Side-chain changes in an antibody Fv against a Clostridium Mrr domain protein

The target was a restriction endonuclease type IV Mrr domain-containing protein from Clostridium.

Target sequence: MNNLFHKSCFIGQKTEFYKMKLKKVSINEISDNITKSCWNYNIQYEMILKDSHTLLIDLIGKEKEILLKYHKKDIITKNDYEGFINYLENYEIERGIYITTGFFEKHIYDNLHKKVKKIDVKKFIKNQPNIDKLSFLQYLP

Starting Fv, with VH and VL each numbered sequentially: VH: QVQLVQSGAEVKKPGASVKVSCKAFGYTFTDYFMHWVRQAPGQGLEWVGWIYPYTGKTRYAQKFQGRVTMTRDTSISTAYMELSRLRSDDTAVYYCARQEPGTHYAFGSWGQGTMVTVSS VL: DIQMTQSPSSVSASVGDRVTIACQASQYVSNAVNWYQQRPGKAPQLLIYAASRLQSGVPSRFSGSGSGTDFTLTINSLQPEDFATYYCQQTYLHPTTFGGGTKLEIK

Co-folded model of the target and the binder:
Amino acid sequence: MNNLFHKSCFIGQKTEFYKMKLKKVSINEISDNITKSCWNYNIQYEMILKDSHTLLIDLIGKEKEILLKYHKKDIITKNDYEGFINYLENYEIERGIYITTGFFEKHIYDNLHKKVKKIDVKKFIKNQPNIDKLSFLQYLP
Amino acid sequence: QVQLVQSGAEVKKPGASVKVSCKAFGYTFTDYFMHWVRQAPGQGLEWVGWIYPYTGKTRYAQKFQGRVTMTRDTSISTAYMELSRLRSDDTAVYYCARQEPGTHYAFGSWGQGTMVTVSS
Amino acid sequence: DIQMTQSPSSVSASVGDRVTIACQASQYVSNAVNWYQQRPGKAPQLLIYAASRLQSGVPSRFSGSGSGTDFTLTINSLQPEDFATYYCQQTYLHPTTFGGGTKLEIK
């Protein structure tokens, strides 16, 4: 009982702790991280949109192009997701990665014509080899 | 030595189109983004757009969307910029410029420029 | 779009002088600022990239500094061949944009 209670409580606290930690990381810091990675790996990119809560960046490789969105928001709605699909359509990009510091609303289904990876806060944290030094290398084309 | 050689000067009437060429020498044409930049007489530099010759992908400044078309012929290492429905304020020198490797949109090599004059 | 504001619009100086040209971005651009020299009747030439890195073949009297929104180009010990117009460029956010230029006149 106590061990199961502690593990359940600890898992919930860990997720909330990392969510709070990520909320303190500015979009400028995320942008600098991604662009420096692109420079180090000779990946071409174009930053489409940046504000206090959102980064939208086109990662332009020879064999594939990926539109990456990093969105500081607790719940990504269907409208948010459809907006991202519209960017993919307007820029004629087939592949997208949508990362959030929160979670996606239920019933956001995959698009038949676009290949989008949805990365919620749990998956984002799990994919980080070192949470104190964020890495975007796995998302580069 | 990297060199970009552009087509000669053009004189056009309003409503016409112009197609400027930029032939690349001394490097692998398909590996580098090619940009187009224009400069009206006595004015500053204005970005028109880019083409990635490997894929043919383009992106244009919003001001030129719908009037500009950038293409390339990889067999002769040549980029093209076509501007349609010309008007007098399109009078400018048009430059091609190669994006430098390992930099973010730095233009390290430029063509000599092509003067396009639009007059009635 | 990010507006790049250059100052001064023109400057007169003597051979041997030190000149500083400023460029201010309307919003954060990290260090993604380049500087170009354009001599009359010629294409622009890259001087500085990534705010402070000297392009190959550019004399060491040219230097750049800045990050965020405020950037400078400094020319130490002006030479007669430095008579030109100078442009900054931000390459951080689409679309890339240039400053209005600074015309350097040598007395």

All structures and binding outcomes described here were predicted by computation, not measured.

Design 1. VL Y92N changed a CDR-L3 tyrosine that hydrogen-bonded to target Ser31 and lay against Met47 and Lys50. The change was expected to weaken the complex, so the starting Fv remained the baseline. Asparagine only grazed target Met47 and Lys50, and the Ser31 bond disappeared, as did that between VL Tyr28 and target Asp32. The short amide probably could not span the surface that the ring had covered.

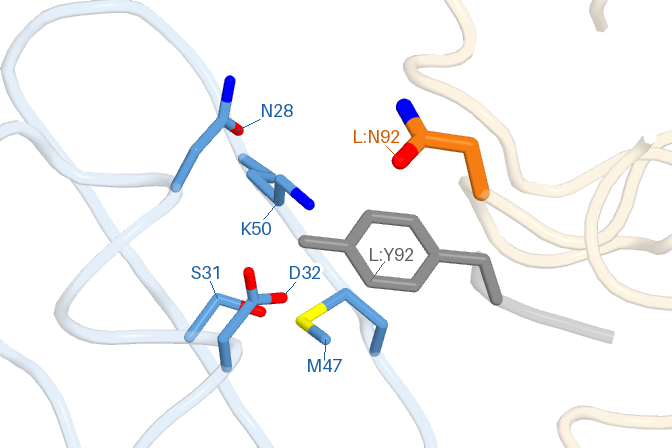
VL Y92N, with the old side chain in gray, the new one in orange, and target Asn28, Ser31, Asp32, Met47 and Lys50 in blue. Here and below, any dashes link polar atoms that lie close in one sampled model; the discussion ignores those that don't recur across predictions.

Design 2. VH H104P replaced a CDR-H3 histidine resting on target Trp39 and Tyr45. Predicted affinity was about level with the baseline, which was kept. Proline met the same residues, and VL Ala50 also reached target Trp39. A small nonpolar ring apparently could stand in for the imidazole on this aromatic surface.

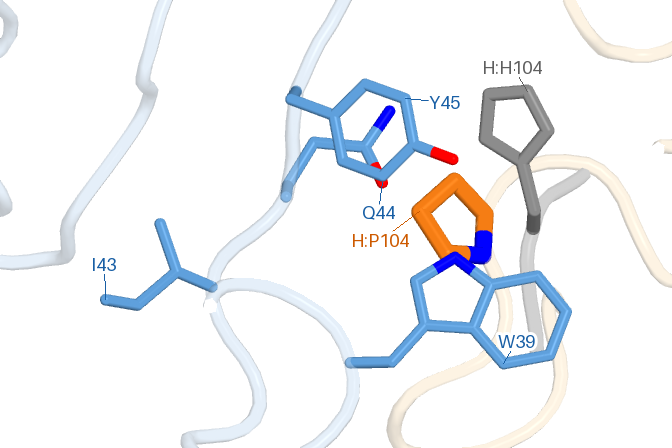
VH H104P with target Trp39, Ile43, Gln44 and Tyr45.

Design 3. VH K57N altered a CDR-H2 lysine that formed a salt bridge with target Glu65 and a hydrogen bond to the backbone of target Tyr91. In the model, the variant looked like a worse binder than the baseline. Asparagine made no lasting contact, suggesting that this site called for the reach and positive charge of lysine.

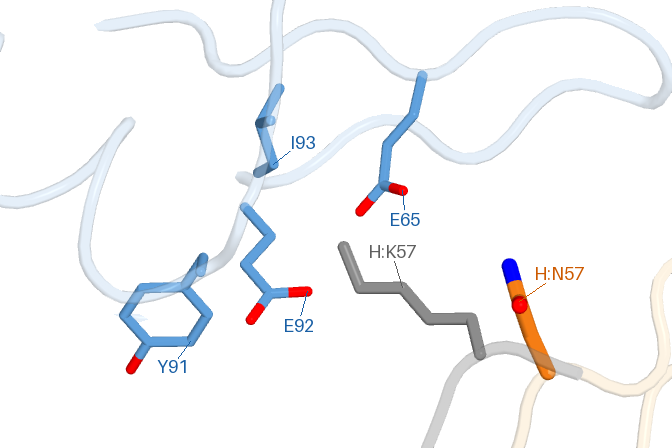
VH K57N with target Glu65, Tyr91, Glu92 and Ile93.

Design 4. VH H104G removed the CDR-H3 side chain lying against target Trp39 and Tyr45. The complex was expected to be about as stable as before, and the baseline stood. Glycine only brushed Trp39, and VL His94 lost its hydrogen bond to target Glu46. However, VH Tyr105 settled on target Trp39 and bonded to the Ile43 backbone, which may have compensated.

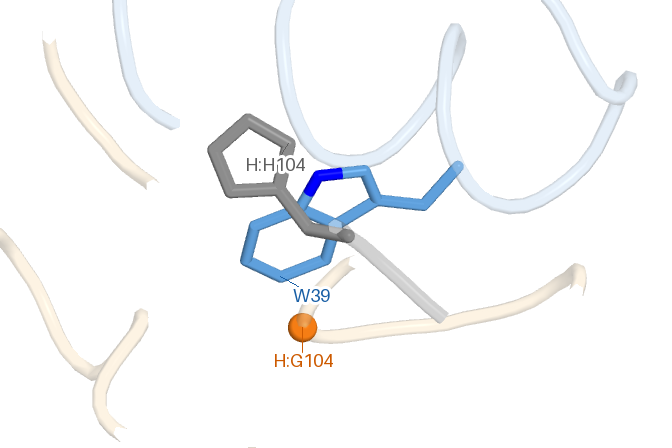
VH H104G near target Trp39, with the old binder superimposed on the new pose.

Design 5. VH W50H + VH H104Y + VL H94Y changed three loops. VH Trp50 in CDR-H2 and VL His94 in CDR-L3 had hydrogen-bonded to target Glu46 and touched Ile60 and Ile48 respectively, while VH His104 lay on target Trp39 and Tyr45. Predicted affinity fell sharply. VH His50 scarcely reached Glu46, and VH Tyr104 kept only the Trp39 contact. VL Tyr94 retained a backbone bond with target Met47 but not the Glu46 bond, and VH Arg59 lost its salt bridge to target Glu65. Poorer bonding around Glu46 was a plausible cause, though no change was tested alone.

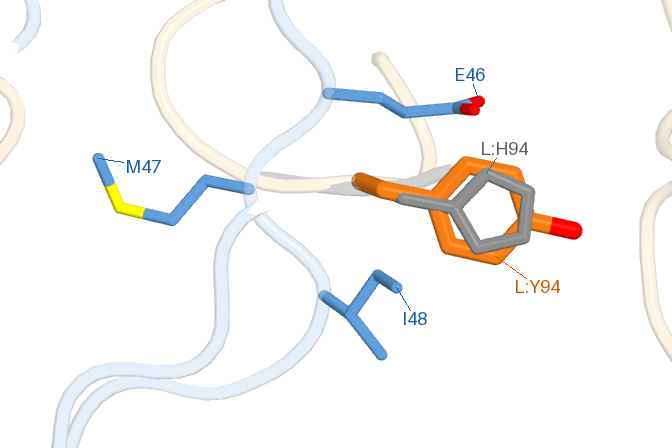
VL H94Y with target Glu46, Met47 and Ile48.

Design 6. VH Y52D replaced a CDR-H2 tyrosine that leaned on target Ile60 and Lys62. The modelled variant looked like a better binder and became the baseline. Aspartate made no stable contact, VH Asp31 lost its salt bridge to target Lys62, and VH Tyr54 loosened from target Lys62 and Glu63. The contacts did not explain the gain, although a negative charge near Lys62 may have helped at longer range.

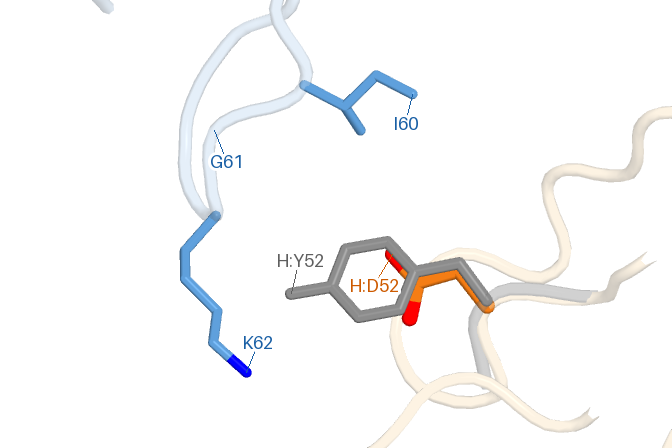
VH Y52D with target Ile60, Gly61 and Lys62.

Design 7. VH Y54N + VH R59Y + VL S30D altered CDR-H2 and CDR-L1. VH Arg59 had formed salt bridges with target Glu46, Asp58 and Glu65 and rested on Tyr91. VH Tyr54 had grazed target Lys62, and VL Ser30 had hydrogen-bonded to target Asp32. The complex was expected to be much weaker. The Fv shifted, and none of the new residues held a contact. Removing a cation from an acidic cluster and placing a carboxylate near Asp32 could both have contributed.

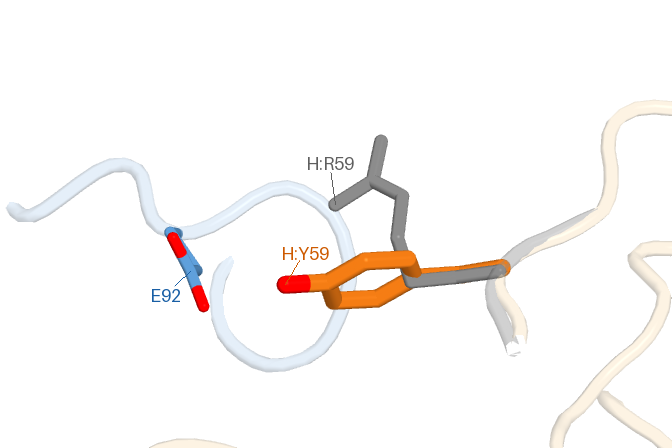
VH R59Y near target Glu92, with the old binder superimposed on the new pose.

Design 8. VH D31G changed a CDR-H1 aspartate that now only skimmed target Lys62. The result was a loss of predicted affinity. Glycine made no persistent contact. So small a difference explained little, but weaker attraction to the lysine or a more flexible loop may have mattered.

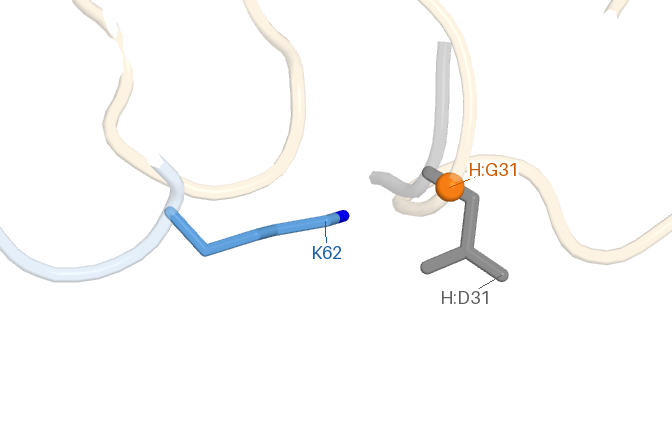
VH D31G with target Lys62.

Design 9. VH T30H + F33V + Y105I spanned CDR-H1 and CDR-H3. VH Thr30 had brushed target Lys62, VH Phe33 had lain against target Gln44, and VH Tyr105 had hydrogen-bonded to target Glu46. By prediction, this was a far worse binder than the baseline. None of the replacements engaged the target steadily. VH Thr103 reached target Trp39, but the bonds from VH Gln99 to target Gln44 and from VL Ser30 to target Asp32 were lost. The smaller branched side chains may have left gaps where the rings had been.

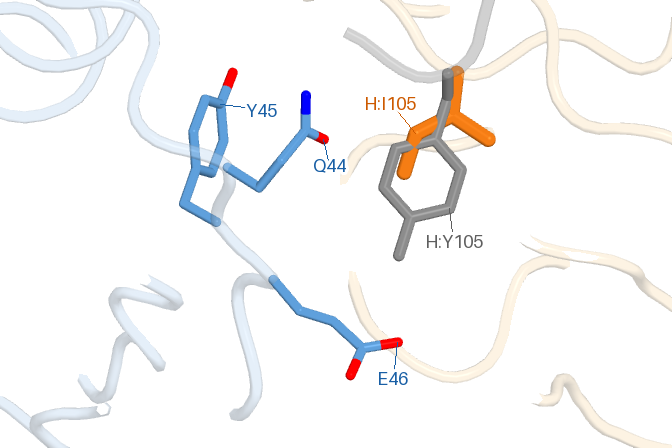
VH Y105I with target Gln44, Tyr45 and Glu46.

Design 10. VH K57T replaced the lysine that paired with target Glu65 and, in this baseline, bonded to the backbone of target Tyr91 and Glu92. The change was expected to weaken the complex greatly. Threonine found no steady partner, and contacts elsewhere with target Tyr91, Leu49 and Glu46 lapsed. A new salt bridge from VH Asp52 to target Lys62 did not make up the loss. Like asparagine, threonine was probably too short and lacked the needed charge.

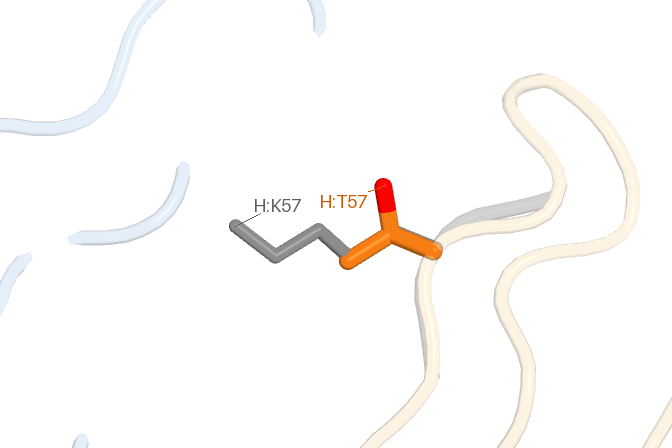
VH K57T, with the old binder superimposed on the new pose and no target residue near enough to draw.

Design 11. VH E100D shortened a CDR-H3 glutamate that had no stable contact with the target. Predicted affinity rose, and the change joined VH Y52D in the baseline. Aspartate made no stable contact either, so the interface offered no direct explanation. The shorter acid may have favored a suitable loop conformation.

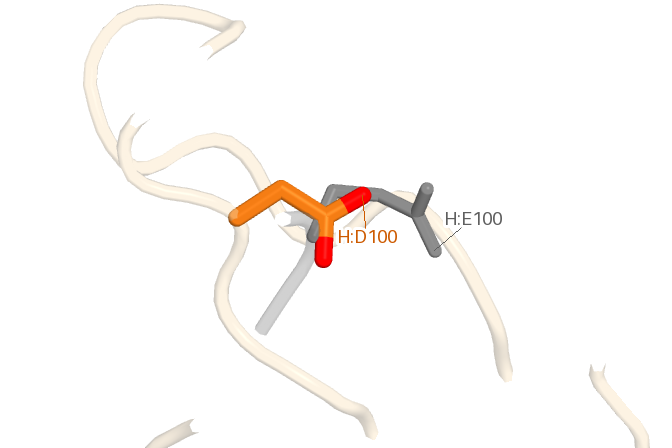
VH E100D, with no target residue near enough to draw.

Design 12. VH H104D + VH Y105N + VL S30I replaced a histidine resting on target Trp39, a tyrosine grazing target Gln44 and Tyr45, and a serine bonded to target Asp32. In the model, the variant looked like a much poorer binder than the baseline. VH Asp104 touched and hydrogen-bonded to Trp39, VH Asn105 remained marginal, and VL Ile30 pressed against Asp32. Covering that carboxylate with a nonpolar group may have been costly, as may partly burying a new acid against Trp39.

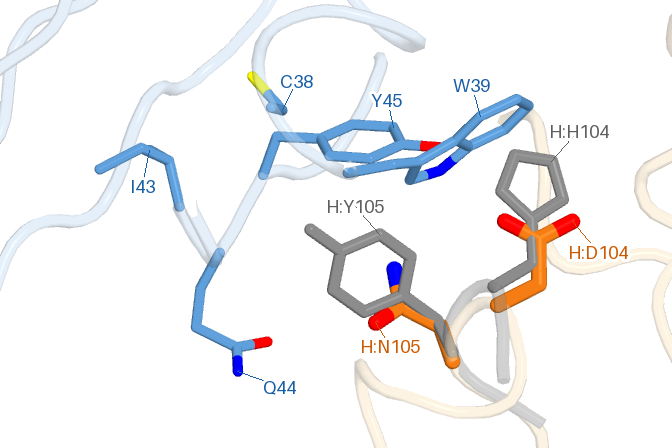
VH H104D + Y105N with target Cys38, Trp39, Ile43, Gln44 and Tyr45.

Design 13. VH T55S removed a methyl group from a CDR-H2 threonine in slight contact with target Lys62. It was expected to leave the strength of the complex essentially unchanged and was not retained. Serine held no contact, while VH Tyr105 moved onto target Trp39. The methyl group apparently contributed little.

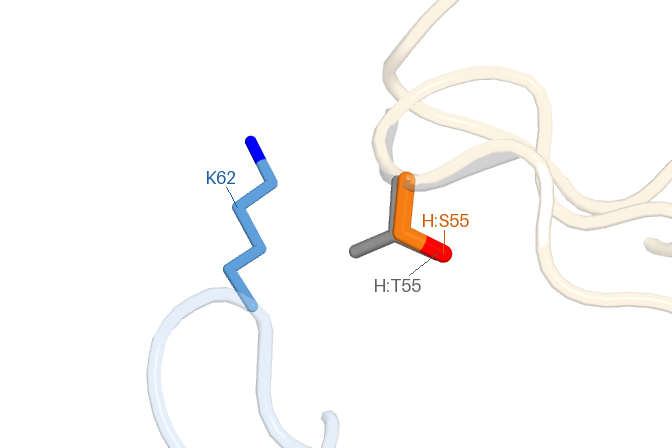
VH T55S with target Lys62.

Design 14. VH H104S changed the CDR-H3 histidine lying on target Trp39. The loss in predicted affinity was large. Yet serine still met Trp39, and VH Tyr105 gained contacts with target Trp39 and the Tyr45 backbone. Neither contacts nor size explained the result, since proline and glycine had been tolerated. Those changes were made in an earlier baseline, however, and the loop's preferences may have shifted since.

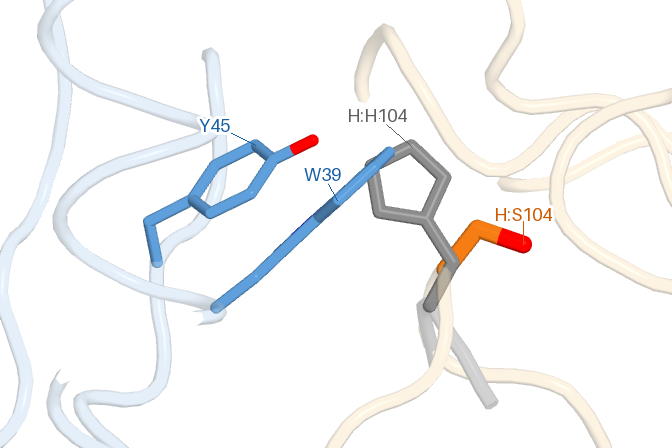
VH H104S with target Trp39 and Tyr45.

Design 15. VH W50N + VH R59Y + VL H94R replaced residues that converged on target Glu46, the tryptophan and histidine through hydrogen bonds and the arginine through a salt bridge. The variant was predicted to be a far worse binder than the baseline. No reliable binding arrangement emerged, so new contacts could not be assigned. The combination had probably dismantled the network around Glu46.

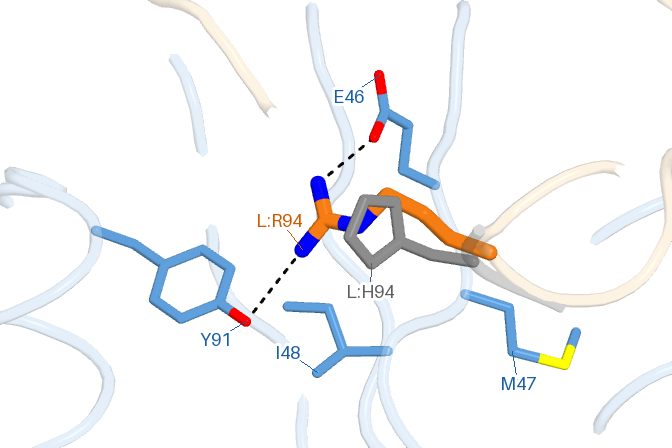
VL H94R with target Glu46, Met47, Ile48 and Tyr91.

Design 16. VH Y105F + VL A32E + VL T91I changed a CDR-H3 tyrosine that grazed target Gln44 and Tyr45, along with CDR-L1 and CDR-L3 residues that had no lasting contacts. The set was expected to strengthen the complex and was carried forward. VH Phe105 nestled among target Trp39, Asn42, Ile43, Gln44 and Tyr45. VL Glu32 lay against target Trp39 and hydrogen-bonded to Tyr45, while VL Ile91 stayed unengaged. VH Pro101 and VL Tyr92 added packing on target Asn42 and Ser31 respectively. Losing the hydroxyl may have let the ring sit deeper while the glutamate extended the interface, but their contributions were not separated.

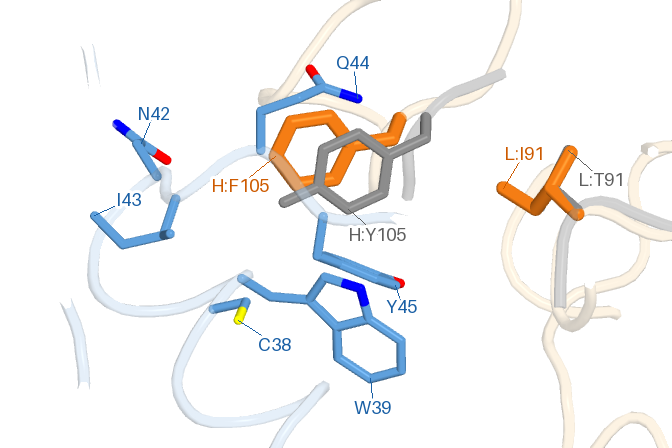
VH Y105F + VL T91I with target Cys38, Trp39, Asn42, Ile43, Gln44 and Tyr45.

Design 16 was the best overall, carrying VH Y52D + E100D + Y105F and VL A32E + T91I. It was predicted to bind far better than the starting Fv, and its interface was modelled with confidence. The contacts of VH Asp31 and VH Tyr54 that had lapsed in design 6 were present again.

Final sequence: VH: QVQLVQSGAEVKKPGASVKVSCKAFGYTFTDYFMHWVRQAPGQGLEWVGWIDPYTGKTRYAQKFQGRVTMTRDTSISTAYMELSRLRSDDTAVYYCARQDPGTHFAFGSWGQGTMVTVSS VL: DIQMTQSPSSVSASVGDRVTIACQASQYVSNEVNWYQQRPGKAPQLLIYAASRLQSGVPSRFSGSGSGTDFTLTINSLQPEDFATYYCQQIYLHPTTFGGGTKLEIK

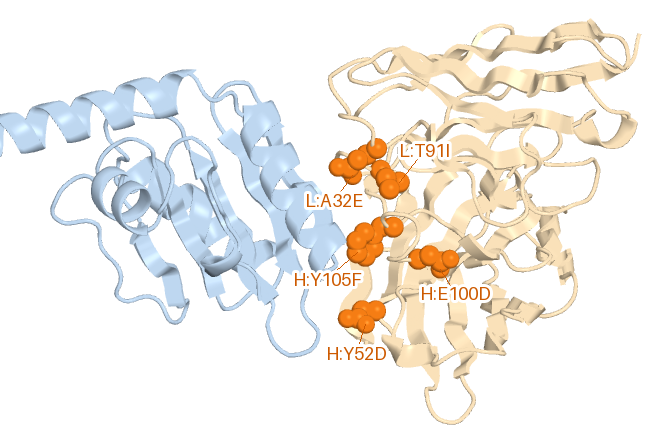
The whole final complex, with the target in pale blue, the binder in pale orange and the side chains that differ from the start as orange spheres.

Taken together, the predictions favored long cationic side chains at VH 57 and VH 59, facing target Glu46, Asp58 and Glu65, with VH Trp50 and VL His94 as further hydrogen-bond donors to Glu46. The evidence was firmest for VH Lys57, which was changed on its own. They also favored tyrosine at VL 92 and aspartates at VH 31, 52 and 100, although the last two made no steady contact. On the weaker evidence of combined changes, they favored phenylalanines at VH 33 and VH 105, a glutamate at VL 32 reaching target Trp39 and Tyr45, and a small donor at VL 30 beside target Asp32.

The predictions went against removing positive charge from the acidic site, trading contacting aromatic rings at VH 33, VH 50 or VL 92 for smaller groups, and combinations that put an acidic or nonpolar residue at VL 30. VH 55 tolerated serine, whereas no replacement tried at VH 104 improved on histidine.